# Substitutions in a nanobody modelled against ribosomal protein bS6

The target is small ribosomal subunit protein bS6 from Corynebacterium aurimucosum.

Target sequence: MRHYEVMIILDPNQDERTVTPSLDKFLEAIRKDGGKVEKVDVWGKRRLAYPINKKEEGIYAVVELECESHSVLELDRRLNLNDSILRTKVLRTDSK

Starting nanobody, numbered sequentially along the chain: EVQLVESGGGLVQAGGFLRLSCELRGSTSDDLDMAWFRQAPGKEREFVAGMSDEIEYAEFVKGRFTISRDNAKSTVYLQMSSLKPEDTAIYFCARLLSFTGFLKPEGYEYWGRGTQVTVSS

The predicted pose of the binder on its target:
Amino acid sequence: MRHYEVMIILDPNQDERTVTPSLDKFLEAIRKDGGKVEKVDVWGKRRLAYPINKKEEGIYAVVELECESHSVLELDRRLNLNDSILRTKVLRTDSK
Amino acid sequence: EVQLVESGGGLVQAGGFLRLSCELRGSTSDDLDMAWFRQAPGKEREFVAGMSDEIEYAEFVKGRFTISRDNAKSTVYLQMSSLKPEDTAIYFCARLLSFTGFLKPEGYEYWGRGTQVTVSS
């Protein structure tokens, strides 16, 4: 088990209050693999350093996980298939 | 092995300018999420500017510095202008390790060796 942070940038044209519920369906796979979702932190709408799909803003959320590498990679793959998600990034926070 | 190499420091008079460079070497990742920190003698490292999918500047920067990157060169820059004697420090770059630690040294890894910036009055 390793510790990960996943930054998820969502399409700004949605209600921020719906972000956590919409992410929970993806995060359930982490729990089913025996991992743990430690925190889901919605940072809100922020300006992007560079445009993504002609959007200049995105809704930022950070998820803290304890799971196997294959679980976070599958999560990342599934998130990127979703049209509401502009970008994901994964950091292993216990790497050196 | 992953290395960050800073360059561009030097001695400059107050009101002057410098451009610092931080080159990422030895990485198989294209990740240029990096920040500049500085450390004066007897003080802790403090955040100066960082770039990921968002850009942040420390309050003391007040528009005087600009962070940018060139992905083709695997390099992040800090353009420094209107330099003050208070900016005198060793400037370090580091790669982001934790999104929640974006403004803190503990959120970073692979620290460079630093480049000295000295601003004379």

All structures and binding outcomes described here are computational predictions, and none has been measured.

## L96N + T100N

This variant ranks far lower than the starting design, which remains the current lead. In the lead's CDR3, L96 rests against target L91, and T100 hydrogen-bonds to target E5. The variant cannot be placed on the target with confidence. Putting a polar amide in place of a hydrophobic contact may be costly, but the two substitutions cannot be separated.

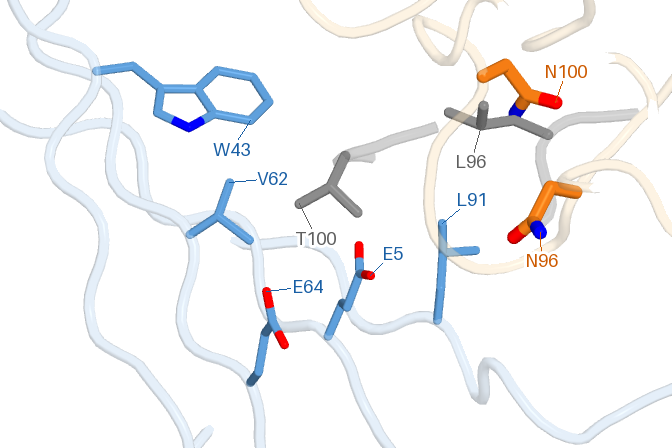
L96N + T100N is overlaid on the earlier pose near target E5, V62 and L91, with old side chains gray, new ones orange and target residues blue. Each close-up shows one of several predicted models, with close polar atoms joined by dashes; the description keeps to bonds found in a majority of the models.

## D33L + L97F + Y110F

The combination ranks lower and is not kept. D33L removes the CDR1 carboxylate that pairs with target K89. In CDR3, L97 only grazes target L91, R92, T93 and S95, while Y110 makes no lasting contact. No reliable pose emerges, so the lost salt bridge is only one possible cause.

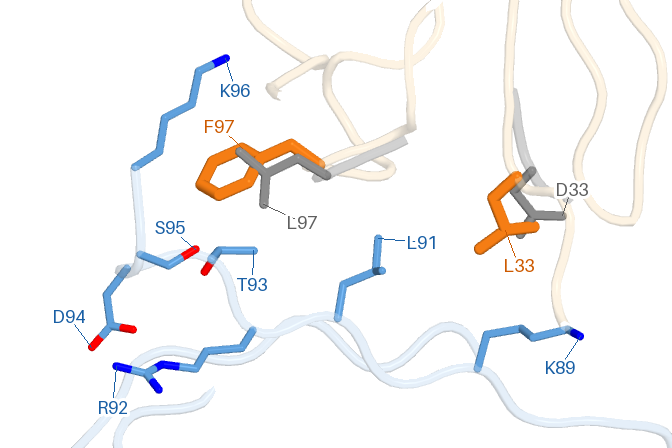
L97F and D33L are shown with target K89, L91, R92 and T93.

## D53M + F99W

The ranking is essentially unchanged, and the lead stays. In CDR2, D53 forms salt bridges with target R87 and K89 and a hydrogen bond with target Y50. Methionine gives these up, adds contact with target M7 and T88, and preserves the backbone hydrogen bonds to target A49 and Y60. In CDR3, W99 covers the same surface as F99 (target E5, M7, V62, K89 and L91) and also reaches target W43. Added packing may offset the lost polar contacts and a new approach of like charges, framework R69 and target R87.

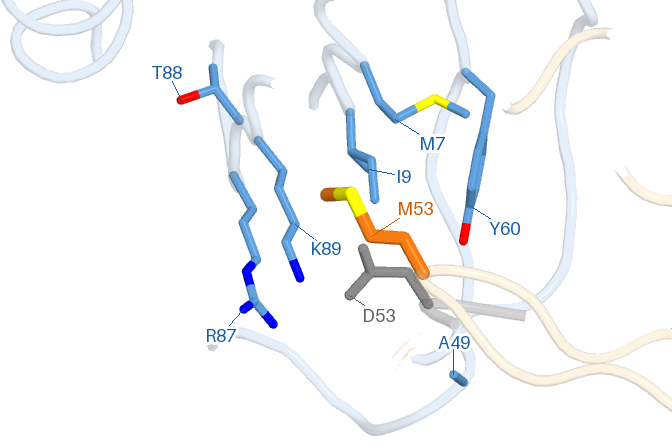
D53M is shown with target M7, I9, A49, Y60, R87 and K89.

## S52N + S98Q + F99R

These substitutions rank far lower and are dropped. In the lead, CDR2 residue S52 lies at the edge of the interface, S98 hydrogen-bonds to target E5, and F99 covers the patch around target M7, V62 and L91. The variant has no dependable pose. Arginine plausibly suits that largely nonpolar patch poorly, especially beside target K89, although the other changes may contribute.

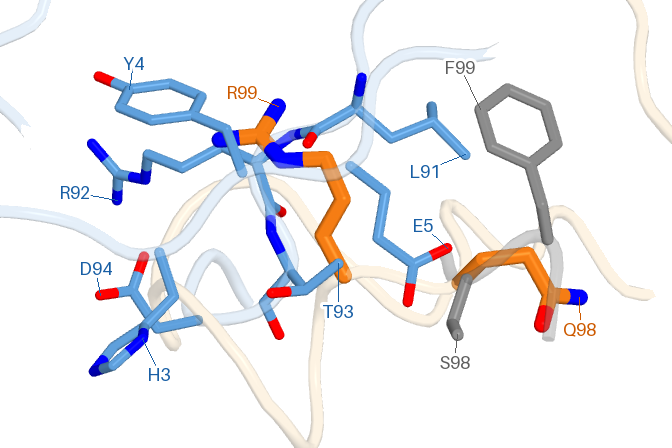
F99R and S98Q are overlaid on the earlier pose beside target E5, L91, R92 and T93.

## F99S

Alone, F99S ranks far lower, leaving the lead in place. Serine is too small and polar to replace the phenyl ring against target M7, V62, K89 and L91, and the model no longer settles on a pose. This single substitution shows that the predicted interface depends heavily on the side chain at binder position 99.

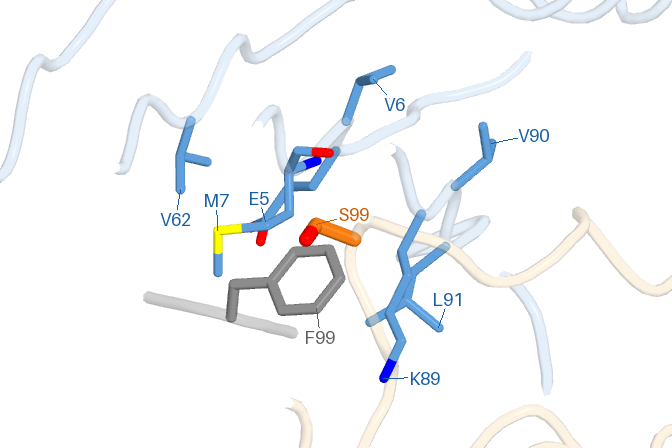
F99S is overlaid on the earlier pose among target E5, M7, V62, K89 and L91.

## D31I + E56F + F99K

This variant also ranks far lower and is set aside. In the lead, D31 of CDR1 has no persistent target contact and E56 of CDR2 only brushes target R46, whereas F99 is closely engaged. The variant's placement is uncertain. Given the F99S result, loss of the ring is the likeliest explanation, with lysine's flexible, charged chain a poor substitute.

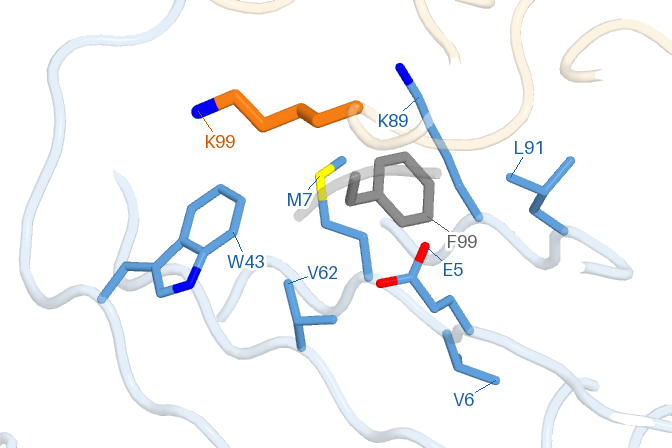
F99K is shown with target E5, M7, W43, V62, K89 and L91.

## D33F + S52R + I55V

The variant ranks level with the lead and is not adopted. F33 lies against target K89 instead of pairing with its charge, R52 reaches target W43, and the shorter V55 largely withdraws from target A49. Binder D31 also comes against target K89, while the salt bridges from binder D53 to target K89 and binder E54 to target R46 disappear. New packing appears to balance these losses, and a carboxylate at binder position 33 is evidently dispensable in this setting.

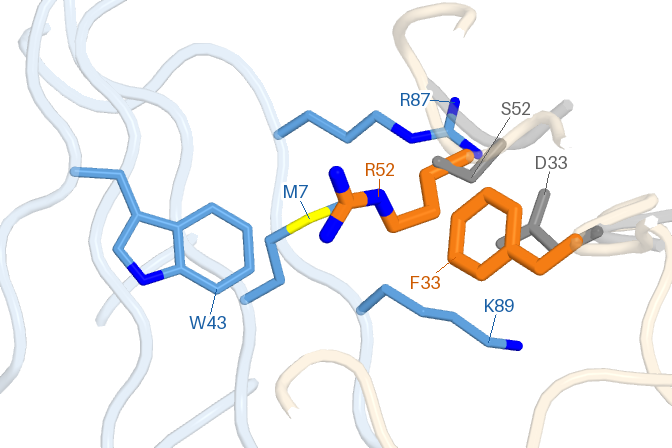
D33F and S52R are shown with target M7, W43, R87 and K89.

## D53E + Y110L

The ranking holds steady, so the lead is unchanged. E53 retains the salt bridge to target R87 and the backbone hydrogen bonds to target A49 and Y60. It gains contact with target M7 but loses target K89 and Y50, which suggests a roughly even exchange. Binder position 110 does not engage the target as either tyrosine or leucine.

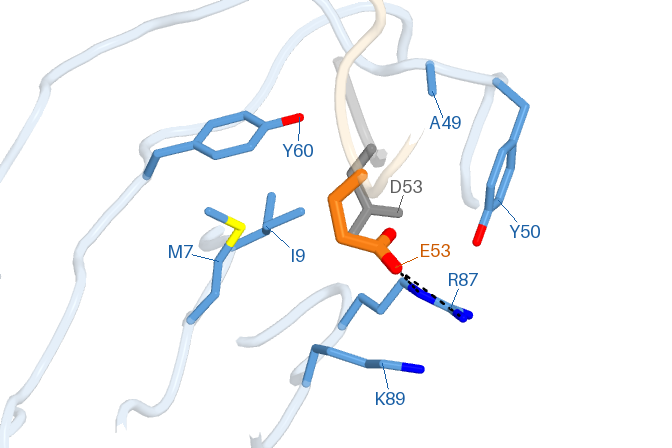
D53E is shown with target M7, I9, A49, Y50, Y60, R87 and K89.

## F99G + Y110F

This pair ranks far lower and is discarded. Glycine removes the side chain that covers target M7, V62 and L91 and makes CDR3 more flexible, and no trustworthy pose results. Because binder Y110 has no stable contact to lose, F99G is the probable cause. Among the residues tried at binder position 99, only the aromatic ones sustain the modelled complex.

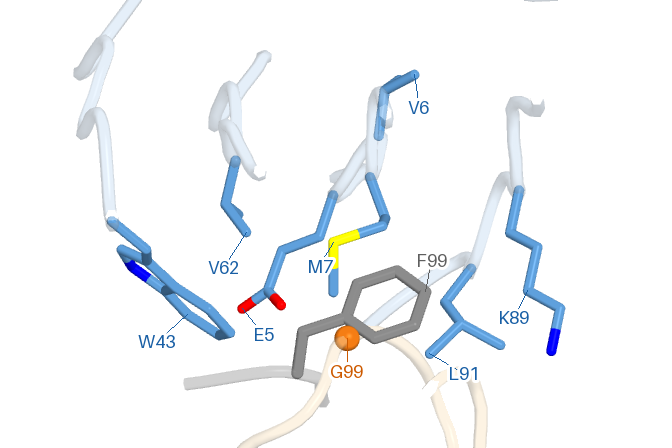
F99G is overlaid on the earlier pose among target E5, M7, V62, K89 and L91.

## S52F

S52F ranks higher and becomes the current lead. Serine makes only glancing contact with target A49 and K89, and phenylalanine only with A49, so direct contacts do not explain the gain. The bulky ring might influence how CDR2 sits.

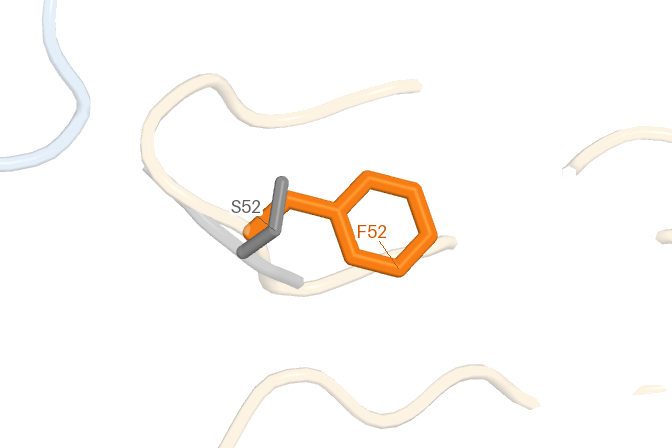
S52F is shown with no target residue close enough to be drawn.

## D31Y + E54W

The pair ranks far higher and is carried forward. In the S52F lead, D31 forms a salt bridge with target K89, and E54 in CDR2 touches target Y60. Y31 trades the charge pair for packing against K89, while W54 spans target M7, W43 and Y60. F102 in CDR3 also gains contact with target W43. A broad indole ring is well suited to this methionine and aromatic surface, and greater nonpolar burial probably underlies the gain, though neither substitution is tested alone.

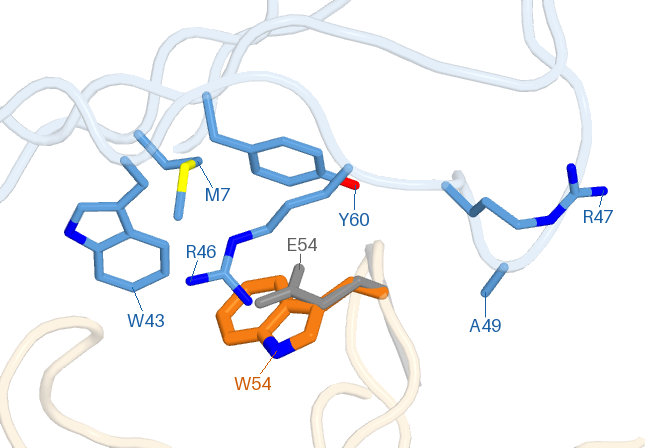
E54W is shown with target M7, W43, R46 and Y60.

## F52S

Restoring serine leaves the ranking about the same, and the lead keeps F52. Neither residue has more than marginal target contact. With serine, binder Y31 hydrogen-bonds to the backbone of target V90, binder M51 meets target Y50 and binder D53 meets target M7, while binder F102 leaves target W43. The earlier benefit of F52 thus seems to depend on context, fading once Y31 and W54 are present.

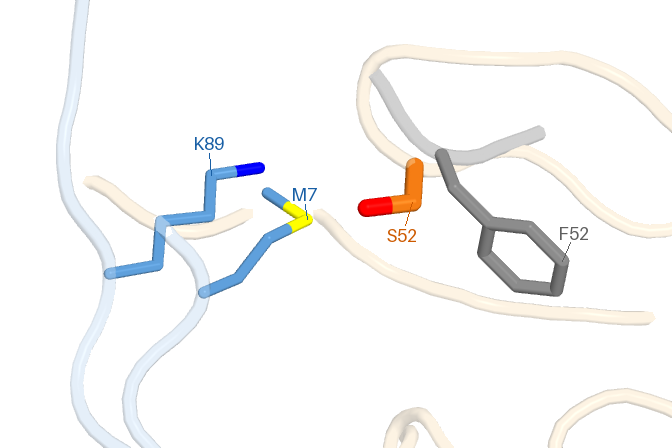
F52S is shown with target M7 and K89.

## F52W + S98K

This variant ranks lower and is not retained. W52, like F52, scarcely reaches target A49. The clearer change is in CDR3, where S98 hydrogen-bonds to target E5 but K98 lies against target T93 and forms no salt bridge with the glutamate. A short hydroxyl side chain may fit here better than a long cation, although an effect of W52 cannot be excluded.

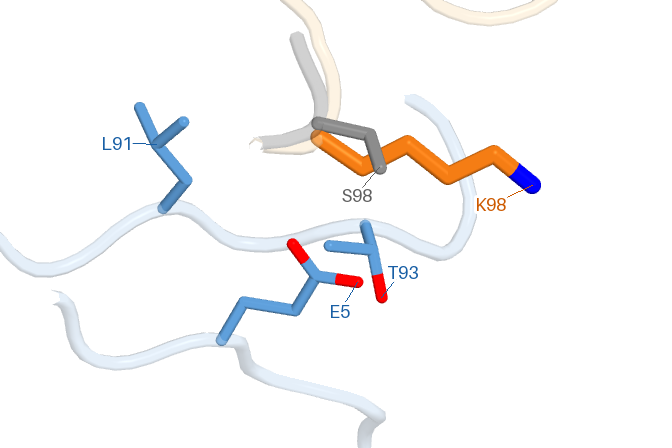
S98K is shown with target E5, L91 and T93.

## T28D + T100R + E109D

Together these rank higher, giving a new lead. T100 hydrogen-bonds to target E5 and touches target V62. R100 keeps the backbone bond to E5 and the V62 contact, and extends to form salt bridges with target D41 and E64, despite the nearby positive charge of target K39.

In CDR3, E109 only skims target S95, whereas D109 contacts target K96 and makes a backbone hydrogen bond with it. Position 28 in CDR1 stays out of the interface. Binder Y31 gains a hydrogen bond to the backbone of target V90, and binder R69 leaves target Y50. Arginine's match to the acidic pair is a plausible source of the gain, but D109 may share in it.

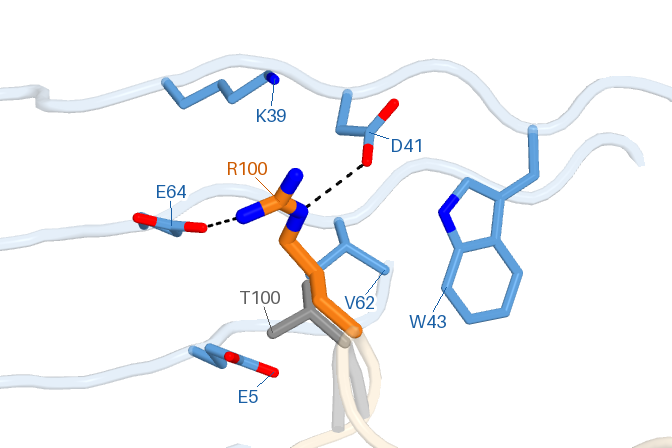
T100R is shown with target E5, K39, D41, V62 and E64.

## Y31K + W54Y + L97F

The variant ranks far lower, and the lead stands. Y31 lies against target K89 and L91 and bonds to the V90 backbone, whereas K31 holds no contact, perhaps repelled by K89. Y54 keeps target W43 and Y60 and adds R46 but loses M7. F97 adds target K96 to the T93 contact made by leucine, while binder L96 leaves target L91. Small gains elsewhere, including binder D53 against target R87, apparently cannot make up for reduced coverage of target M7, K89 and L91.

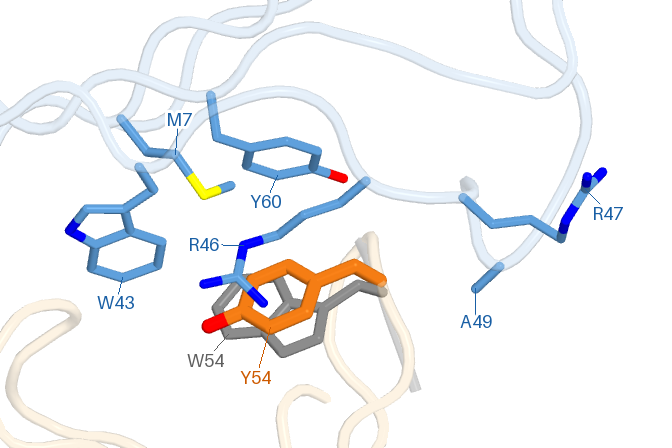
W54Y is shown with target M7, W43, R46 and Y60.

## D53I + L97S

These substitutions rank lower and are not carried forward. I53 maintains the backbone bonds to target A49 and Y60 and adds contact with target M7, but forfeits the salt bridges to target R87 and K89. S97 largely loses leucine's contact with target T93. Binder Y31 also loses its bond to target V90, and binder D109 no longer rests against target K96. Since an earlier variant tolerates methionine at position 53, the decline may reflect these combined losses more than charge alone.

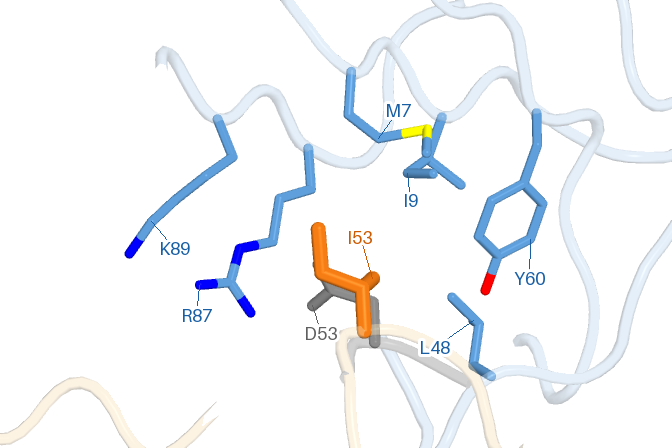
D53I is shown with target M7, I9, Y60, R87 and K89.

## D53T + W54S + R100T

This variant ranks far lower and does not replace the lead. T53 keeps its backbone bonds but loses contact with target I9 and the salt bridges to target R87 and K89. S54 touches only target Y60, leaving M7 and W43. T100 hydrogen-bonds to target E5 but no longer reaches D41 or E64. The drop probably reflects losing aromatic packing and charge pairing together.

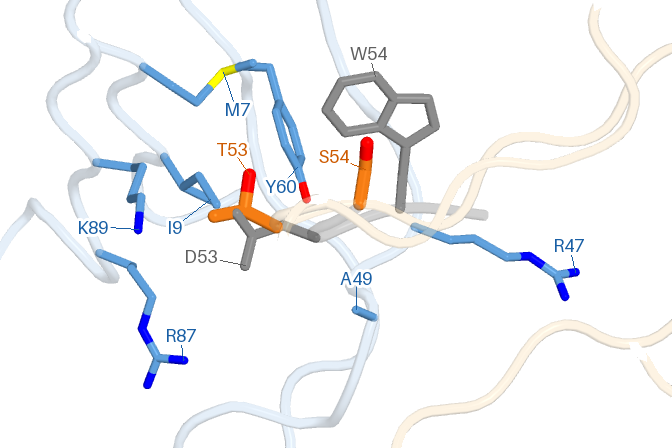
D53T and W54S are shown with target M7, I9, A49, Y60, R87 and K89.

## The final design and what the target favors

The best design carries T28D + D31Y + S52F + E54W + T100R + E109D. It ranks far higher than the starting nanobody, and its interface is predicted with confidence.

Final sequence: EVQLVESGGGLVQAGGFLRLSCELRGSDSDYLDMAWFRQAPGKEREFVAGMFDWIEYAEFVKGRFTISRDNAKSTVYLQMSSLKPEDTAIYFCARLLSFRGFLKPEGYDYWGRGTQVTVSS

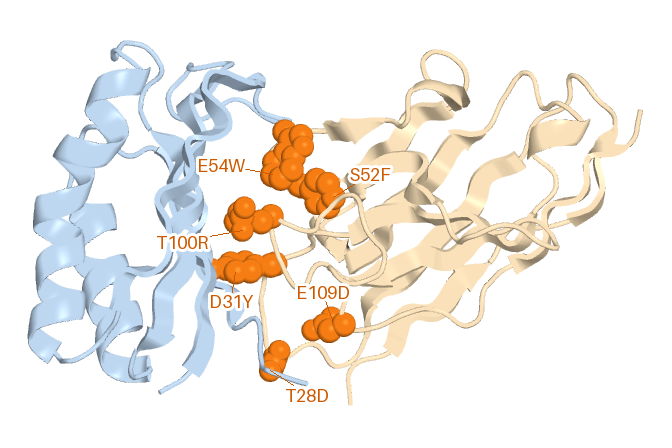
The final complex is shown with the target pale blue, the binder pale orange and side chains that differ from the start as orange spheres.

The predictions favor aromatic side chains across the exposed strands of bS6. The clearest requirement is at binder position 99, where phenylalanine or tryptophan covers target M7, V62, K89 and L91. Tryptophan at 54, against target M7, W43 and Y60, and tyrosine at 31, against target K89 and L91, are supported as a pair. Leucines at binder positions 96 and 97 add contact with target L91 and T93.

Around this core, the models favor polar partners: serine at 98 for target E5, arginine at 100 for target D41 and E64, and possibly aspartate at 109 beside target K96. Binder position 53 makes backbone hydrogen bonds to target A49 and Y60 whichever side chain is tried. Aspartate there also pairs with target R87 and K89, although variants with glutamate or methionine hold their rank. The benefit of phenylalanine at 52 depends on context.

Above all, the predictions argue against small or positively charged residues at binder position 99. Less directly, since these changes occur only in combinations, they disfavor lysine at 31 or 98, a smaller side chain at 54, and polar replacements for the leucines at 96 and 97.